Target, a thioredoxin family protein from an unclassified Algoriphagus (possibly a single domain of it): MSTLPKTKVKILHSSCCSIFPPIREQVERVAAGKNIQVEVEELSEMKDTMLYGALRFPSLVIHGKVYSYDEYAEDEKLVALLK

Starting binder, a nanobody (VHH): QVQLVESGGGLVQAGGSLRLSCAVSGRTSSIYAIGWFRQAPGKEREFVAGIVWIVGFTYVADSAKGRFTISRDNAKNSVYLQMDSLKPEDTALYYCAAWLLGVTGPIEGPESYAYWGQGTQVTVSS

Predicted structure:
Amino acid sequence: MSTLPKTKVKILHSSCCSIFPPIREQVERVAAGKNIQVEVEELSEMKDTMLYGALRFPSLVIHGKVYSYDEYAEDEKLVALLK
Amino acid sequence: QVQLVESGGGLVQAGGSLRLSCAVSGRTSSIYAIGWFRQAPGKEREFVAGIVWIVGFTYVADSAKGRFTISRDNAKNSVYLQMDSLKPEDTALYYCAAWLLGVTGPIEGPESYAYWGQGTQVTVSS
């Protein structure tokens, strides 16, 4: 069977810290609740995260735009970015 | 507050090479990254390569990987695009652009960039 197109999500983590909130799990859960297919990538090395200019971490890259996670942490806000 | 001047364009045979220069002046301490974009007639502006100014990390678009190299000369405040193995499909007006510190967005996205040069024409004949 063919798969539906997946929404690509990049989670940008700070390279200085080892504690990461379970953002991948949240993204996968809220996407599943709306029948949205997602592909999640987590980046933490400076050579990768600096390509997005993020100054606050964690951040999300969705549909080519960068979002601060703290502004979109609520499930309803997060799922709106995935659509 | 930032000025960008491209040079080095011209006519070249397929398989040939050119080196483009982007001279950067003004408030260069405010620059986060420099990118090269190109636009062919009837097409949208396309990211080619970029460099994160202060650390030198580079990113090259898939269409240019293995053929184009971006580099900088901090002493001259200049960024270079070395273009090798040129193809007719590379024919375009090439722009350099400056992405300022404090702005987020992907390095390949033109909306990340605040200042743009006037462009230098590259024409590749077969």
């Amino acid at each position: 069977m063919s798969t539906l197109p997946k929404t690509k999500v990049k989670i940008l983590h700070s390279s200085c810290c080892s504690i990461f909130p379970p953002i991948r799990e949240q993204v996968e859960r809220v996407a599943a609740g709306k029948n949205i297919q997602v592909e999640v990538e987590e980046l933490s090395e400076m050579k990768d995260t600096m390509l997005y200019g993020a100054l606050r971490f964690p951040s999300l890259v969705i549909h080519g735009k960068v979002y601060s996670y703290d502004e979109y942490a609520e499930d309803e806000k997060l799922v709106a970015l995935l659509k | 507050q930032v000025q960008l001047v491209e040079s080095g364009g011209g006519l070249v045979q397929a398989g040939g090479s050119l080196r483009l220069s982007c001279a950067v002046s003004g408030r260069t301490s405010s620059i986060y990254a420099i990118g090269w974009f190109r636009q062919a007639p009837g097409k949208e502006r396309e990211f080619v390569a970029g460099i994160v100014w202060i650390v030198g990390f580079t990113y090259v678009a898939d269409s240019a990987k293995g053929r184009f190299t971006i580099s900088r000369d901090n002493a001259k405040n200049s960024v270079y695009l070395q273009m090798d193995s040129l193809k007719p499909e590379d024919t375009a007006l090439y722009y350099c652009a400056a992405w300022l510190l404090g702005v987020t967005g992907p390095i390949e996205g033109p909306e990340s960039y605040a200042y743009w040069g006037q462009g230098t024409q590259v024409t590749v004949s077969s």

The site on the target comprised the helical residues Met46, Lys47, Met50, Leu51 and Tyr52, the loop residues Gly53, Ala54, Leu55 and Gly64, and Val66 on a strand. All three complementarity-determining regions (CDRs) of the binder reached it, with CDR1 and CDR2 gathered around target Met50 and CDR3 running past target Leu51 and Tyr52 toward Gly64 and Val66. Residues were numbered sequentially along each chain, without an antibody numbering scheme.

All structures and effects described here came from computational modelling, and none was measured. Each variant was compared with the parent sequence, meaning the best design up to that point.

G102T was the first replacement, and predicted affinity for the target fell sharply. Binder Gly102, in CDR3, had only grazed target Leu55, and the threonine variant could not be placed reliably on the target. So slight a contact did not account for the loss. Glycine tolerates backbone angles and tight spaces that a β-branched residue does not, so the cause may have lain in the shape of the loop.

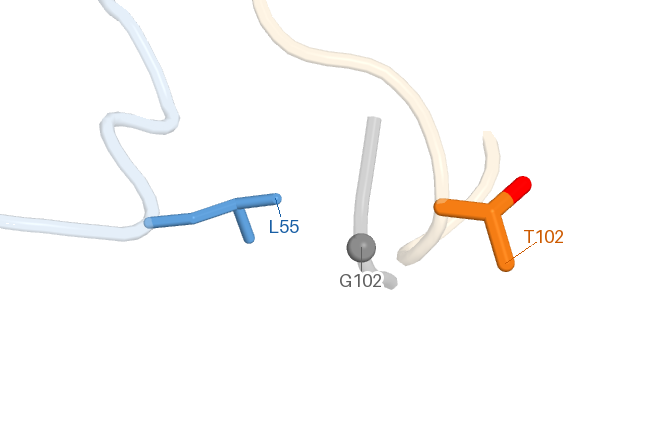
G102T near target Leu55, with the old side chain in gray, the new one in orange and target residues in blue. Here and below, any dashes link polar atoms that lie close in one sampled model; the discussion ignores those that don't recur across predictions.

Compared with the parent sequence, the F57Q+W99Y variant was predicted to bind far more weakly. In the parent, Phe57 of CDR2 had rested against target Met46, Lys47 and Met50, while Trp99 of CDR3 had covered target Leu51, Tyr52 and Gly53. No dependable pose emerged for the variant. Glutamine made the first position polar and tyrosine offered a smaller ring at the second, so either could have weakened the nonpolar packing, and their effects could not be separated.

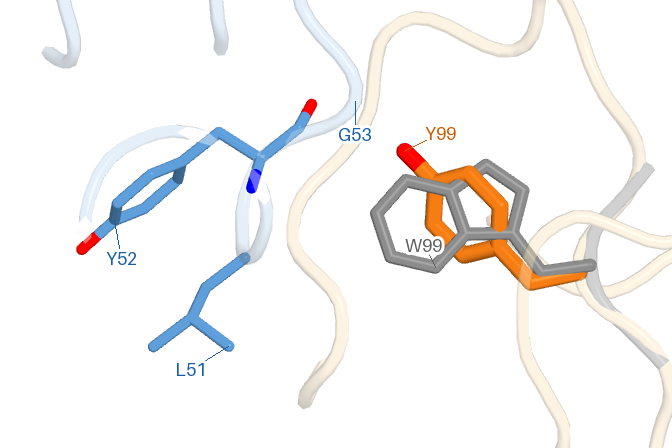
W99Y with target Leu51, Tyr52 and Gly53, the variant laid onto the earlier design's pose.

The outcome of P106A for modelled engagement of the target was a loss. Binder Pro106, in CDR3, had packed against target Tyr52 and Gly64, and alanine touched the same two residues. Because the partners were unchanged, the likely cost was subtler. Alanine presents less nonpolar surface and lacks the ring that restrains the backbone, which may have mattered between binder Gly105 and Ile107, both hydrogen-bonded to the target's main chain.

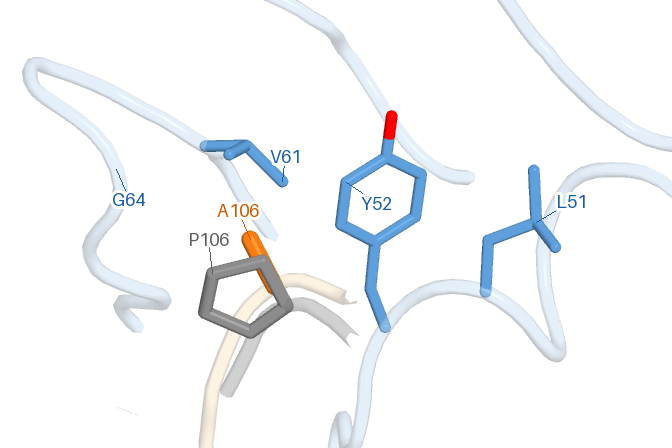
P106A with target Leu51, Tyr52, Val61 and Gly64.

For the G105I variant, the expected strength of binding dropped steeply. Binder Gly105 had formed a backbone-to-backbone hydrogen bond with target Tyr52, and with isoleucine the binding mode became uncertain. Isoleucine has the same backbone groups, but such a bond requires the two main chains to approach closely. A bulky side chain plausibly obstructed that approach or altered the local conformation.

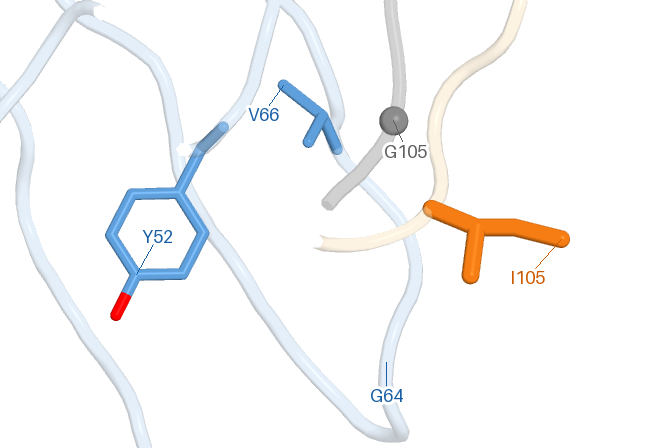
G105I with target Tyr52, Gly64 and Val66.

The G102S variant looked like a large step backward in the predictions. The glancing contact between binder Gly102 and target Leu55 gave way to a complex that could not be modelled with confidence. Serine is small and unbranched, so the β-branching of threonine could not be the whole explanation for the earlier result. The loop more probably benefited from glycine itself, although a penalty for the hydroxyl group shared by both replacements remained possible.

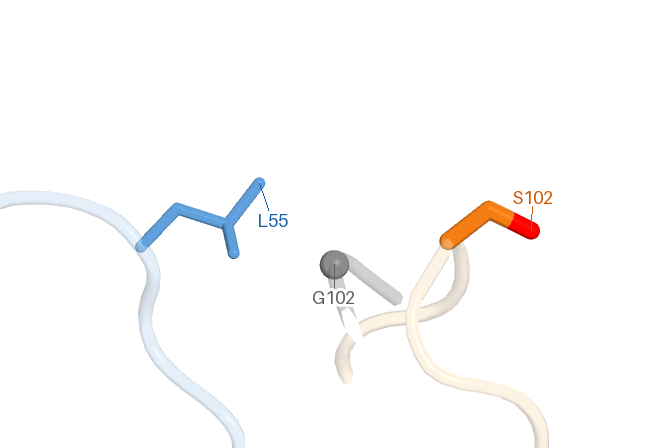
G102S beside target Leu55.

Against this target, G105T made for a much worse predicted binder. No reliable pose was found in which to assess the main-chain hydrogen bond that binder Gly105 had made with target Tyr52. Threonine is smaller and more polar than isoleucine yet also fared badly, which suggested a constraint of space or backbone geometry more than one of polarity.

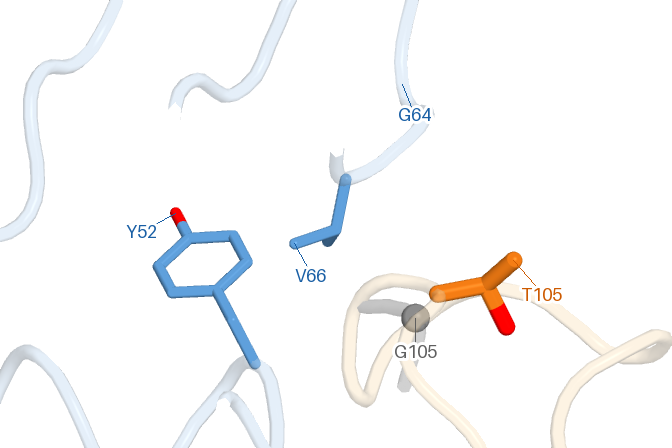
G105T with target Tyr52, Gly64 and Val66, the variant superposed on the earlier design's pose.

With I107Q, computed affinity worsened greatly. Binder Ile107, in CDR3, had engaged target Leu51 in two ways, through a hydrogen bond between the backbones and through packing. The glutamine variant had no well-defined placement. Glutamine could in principle keep the backbone bond, so the loss was more readily attributed to setting a flexible, polar side chain against a leucine.

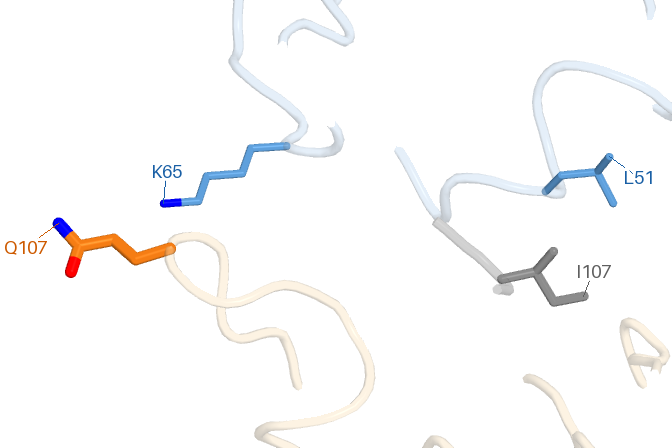
I107Q with target Leu51 and Lys65, the variant overlaid on the earlier design's pose.

The G105E variant was expected to bind far less tightly than the parent sequence. Once again, replacing the binder glycine that was hydrogen-bonded to target Tyr52 left the pose unresolved. Target Lys65 lay nearby, but the added negative charge brought no evident compensation. Nonpolar, polar and charged side chains had now all been costly here, consistent with a need for glycine's small size or conformational freedom.

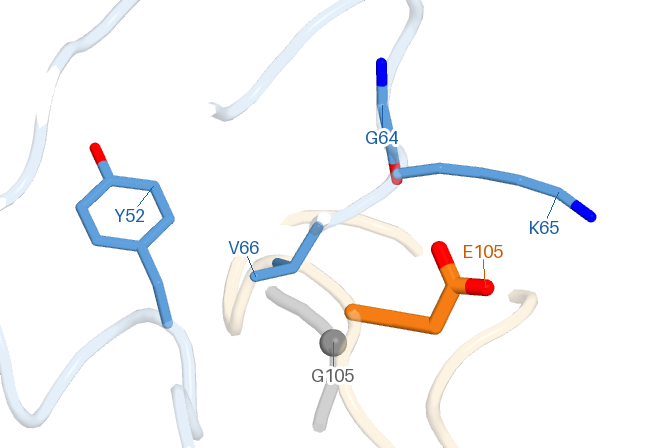
G105E with target Tyr52, Gly64, Lys65 and Val66.

The effect of F57D on predicted engagement was a large loss. The ring of binder Phe57 had lain across target Met46, Lys47 and Met50, whereas the aspartate variant yielded no trustworthy arrangement. Although a lysine might seem to invite an acidic partner, two methionines and the aliphatic stem of a lysine form a largely nonpolar surface. A short, charged side chain would probably cover it poorly and be costly to strip of water.

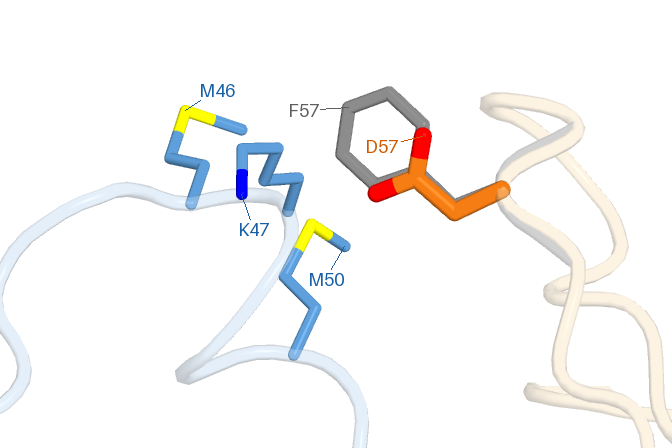
F57D with target Met46, Lys47 and Met50, the variant laid onto the earlier design's pose.

For Y59W+I107M, the modelled strength of binding declined. Binder Tyr59 of CDR2 and Ile107 of CDR3 had both packed against target Leu51, with Ile107 also bonded to its backbone. The variant's pose was too uncertain for new contacts to be assigned. Both replacements kept a hydrophobic character, so the fit around Leu51 may have depended on shape as well, but neither the larger tryptophan nor the more flexible methionine could be singled out.

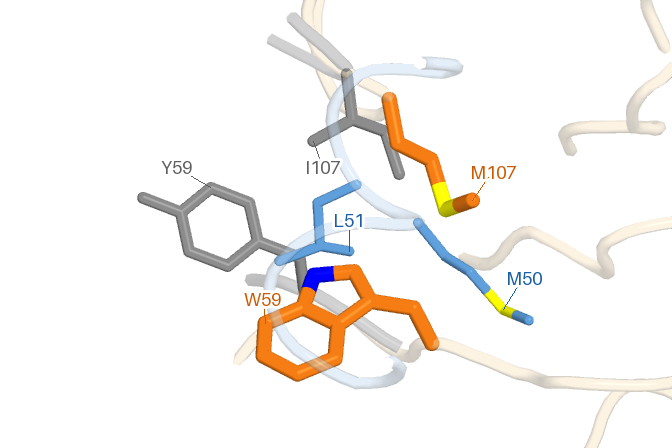
Y59W+I107M with target Met50 and Leu51.

F57W+G102L appeared to be a step backward in predicted binding. It enlarged the binder ring that had lain on target Met46, Lys47 and Met50 and removed the glycine beside target Leu55, and the complex was not confidently resolved. The decline was milder than with G102T or G102S, even though leucine is larger than either residue, which argued against simple crowding at position 102. The contribution of tryptophan could not be judged separately.

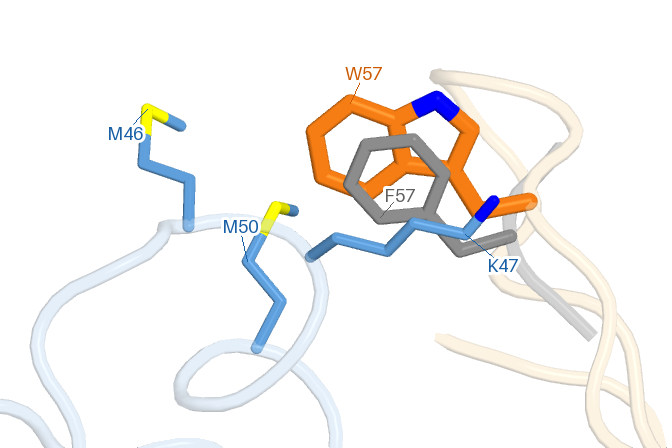
F57W with target Met46, Lys47 and Met50.

Y32L produced a far poorer binder in the model. Tyr32, in the binder's CDR1, had made a hydrogen bond to the backbone of target Met50 and had packed against Met50 and Gly53. The leucine variant lacked a credible pose. Leucine has neither a hydroxyl group nor a flat ring, so hydrophobicity alone was apparently insufficient at this position.

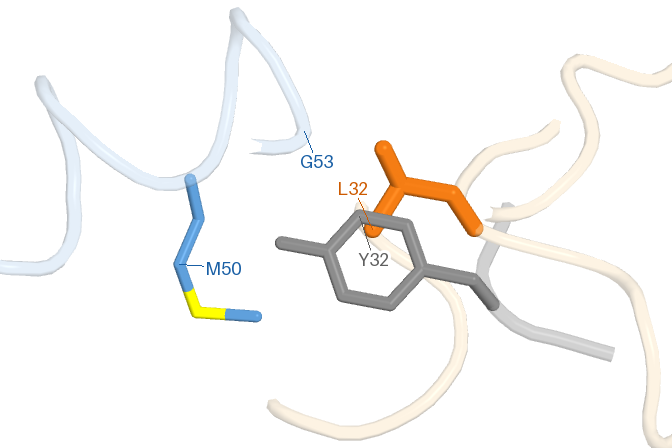
Y32L with target Met50 and Gly53.

With G109Y, predicted affinity for the target improved. Binder Gly109, in CDR3, had made no consistent contact, whereas the tyrosine packed against target Gly64. A target glycine leaves its backbone exposed as a surface on which a ring can lie, and this extension of the interface was the likely source of the gain. Elsewhere, binder Val52 lost its contact with target Met50. G109Y was carried forward into the parent sequence.

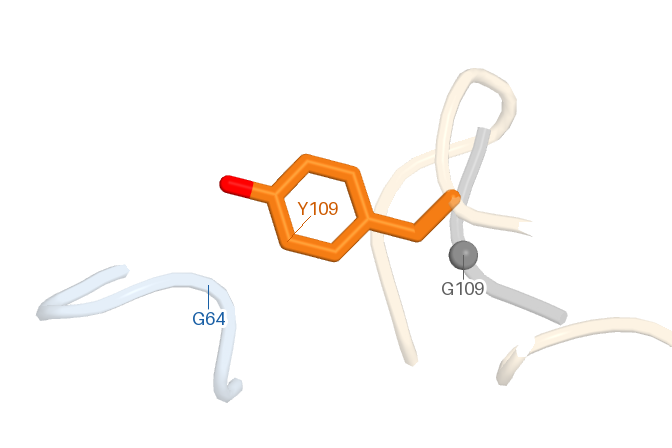
G109Y with target Gly64.

Relative to this new parent, the W99R variant was predicted to bind much more weakly. Binder Trp99 had packed against target Leu51, Tyr52 and Gly53, but arginine only brushed them. Binder Tyr59 gained a hydrogen bond to the backbone of target Lys47, which did not make up the difference. A narrow, flexible, charged side chain apparently could not substitute for the broad face of the indole.

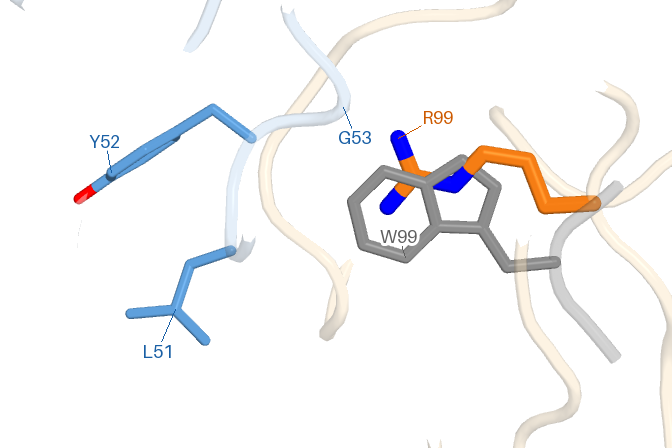
W99R with target Leu51, Tyr52 and Gly53.

The result of F57I+L101R for modelled engagement was an improvement. Isoleucine at binder position 57 retained the packing against target Met46, Lys47 and Met50, and binder Val52 regained its contact with Met50. Position 101, in CDR3, made no persistent contact as either leucine or arginine. Position 57 therefore did not require an aromatic ring, and a compact hydrophobic residue may have let CDR2 settle more closely, but the gain could not be assigned to either replacement alone. Both joined G109Y in the parent sequence.

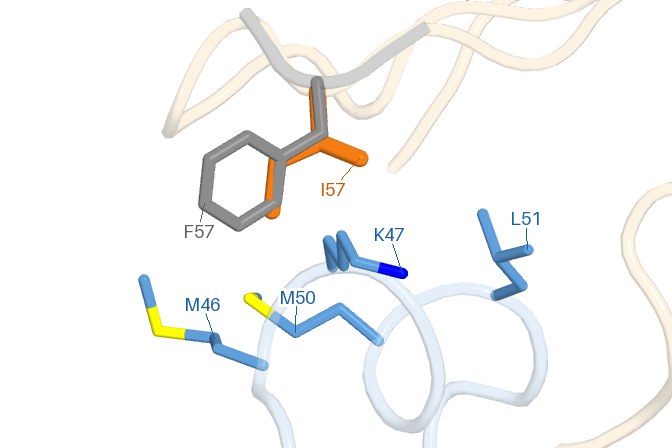
F57I with target Met46, Lys47, Met50 and Leu51.

For the Y32N+Y109N variant, computed binding strength diminished greatly. The parent had used Tyr32 to hydrogen-bond to the backbone of target Met50 and to pack on Met50 and Gly53, and Tyr109 to pack on target Gly64. With both rings removed, no pose could be assigned with confidence. Asparagine can form hydrogen bonds but lacks the reach and surface of tyrosine. The result agreed with the earlier findings at both positions without showing which mattered more.

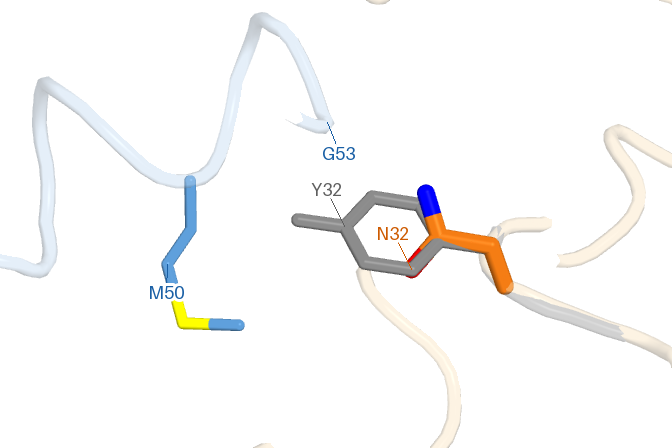
Y32N with target Met50 and Gly53, the variant superposed on the earlier design's pose.

The S112I variant looked like an improvement in predicted binding. Neither serine nor isoleucine at this position in the binder's CDR3 touched the target consistently, so the contacts did not explain the result. An indirect effect on the conformation of the loop was conceivable but unconfirmed. The replacement was retained.

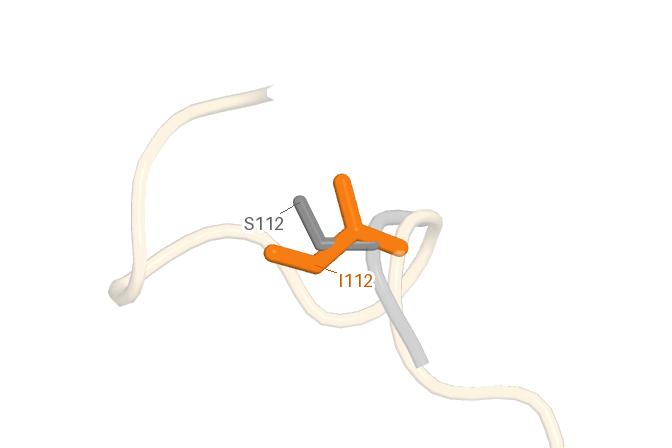
S112I, with no target residue close enough to be drawn.

The best design overall carried F57I+L101R+G109Y+S112I. It had a confidently modelled interface and was predicted to bind far better than the starting nanobody. Its sequence was: QVQLVESGGGLVQAGGSLRLSCAVSGRTSSIYAIGWFRQAPGKEREFVAGIVWIVGITYVADSAKGRFTISRDNAKNSVYLQMDSLKPEDTALYYCAAWLRGVTGPIEYPEIYAYWGQGTQVTVSS

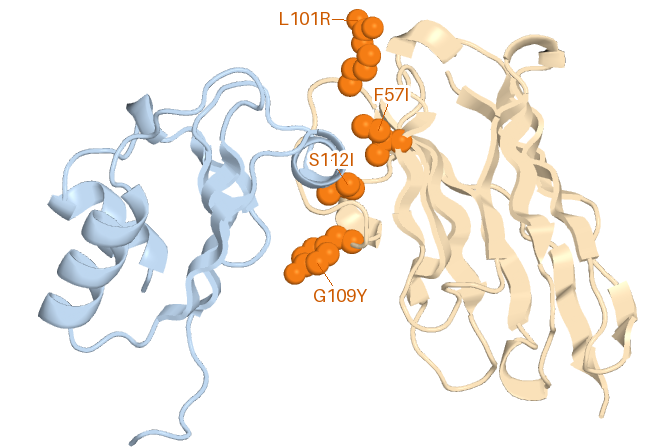
The whole final complex, with the target in pale blue, the binder in pale orange and the side chains that differ from the start as orange spheres.

Taken together, the predictions favored a binder that covered the target's nonpolar surface while hydrogen-bonding to its exposed backbone. Target Met50 was enclosed by binder Tyr32, Val52, Val55 and Ile57. Position 32 favored tyrosine, which supplied both a ring and a hydrogen bond, and position 57 suited a hydrophobic residue such as isoleucine or phenylalanine. Target Leu51, Tyr52 and Gly53 favored the broad ring of binder Trp99, with binder Tyr59 and Ile107 completing the packing around Leu51. In CDR3, Gly105, Pro106 and Ile107 were best left intact, probably because they positioned the main chain to bond with target Tyr52 and Leu51, and a tyrosine at position 109 usefully extended the interface over target Gly64. Binder Arg101 and Ile112 belonged to the best design but had no clear role at the interface. The predictions disfavored replacing binder Gly102 or Gly105, removing the ring at position 32, and putting polar or charged side chains in place of the hydrophobic ones at positions 57, 99 and 107.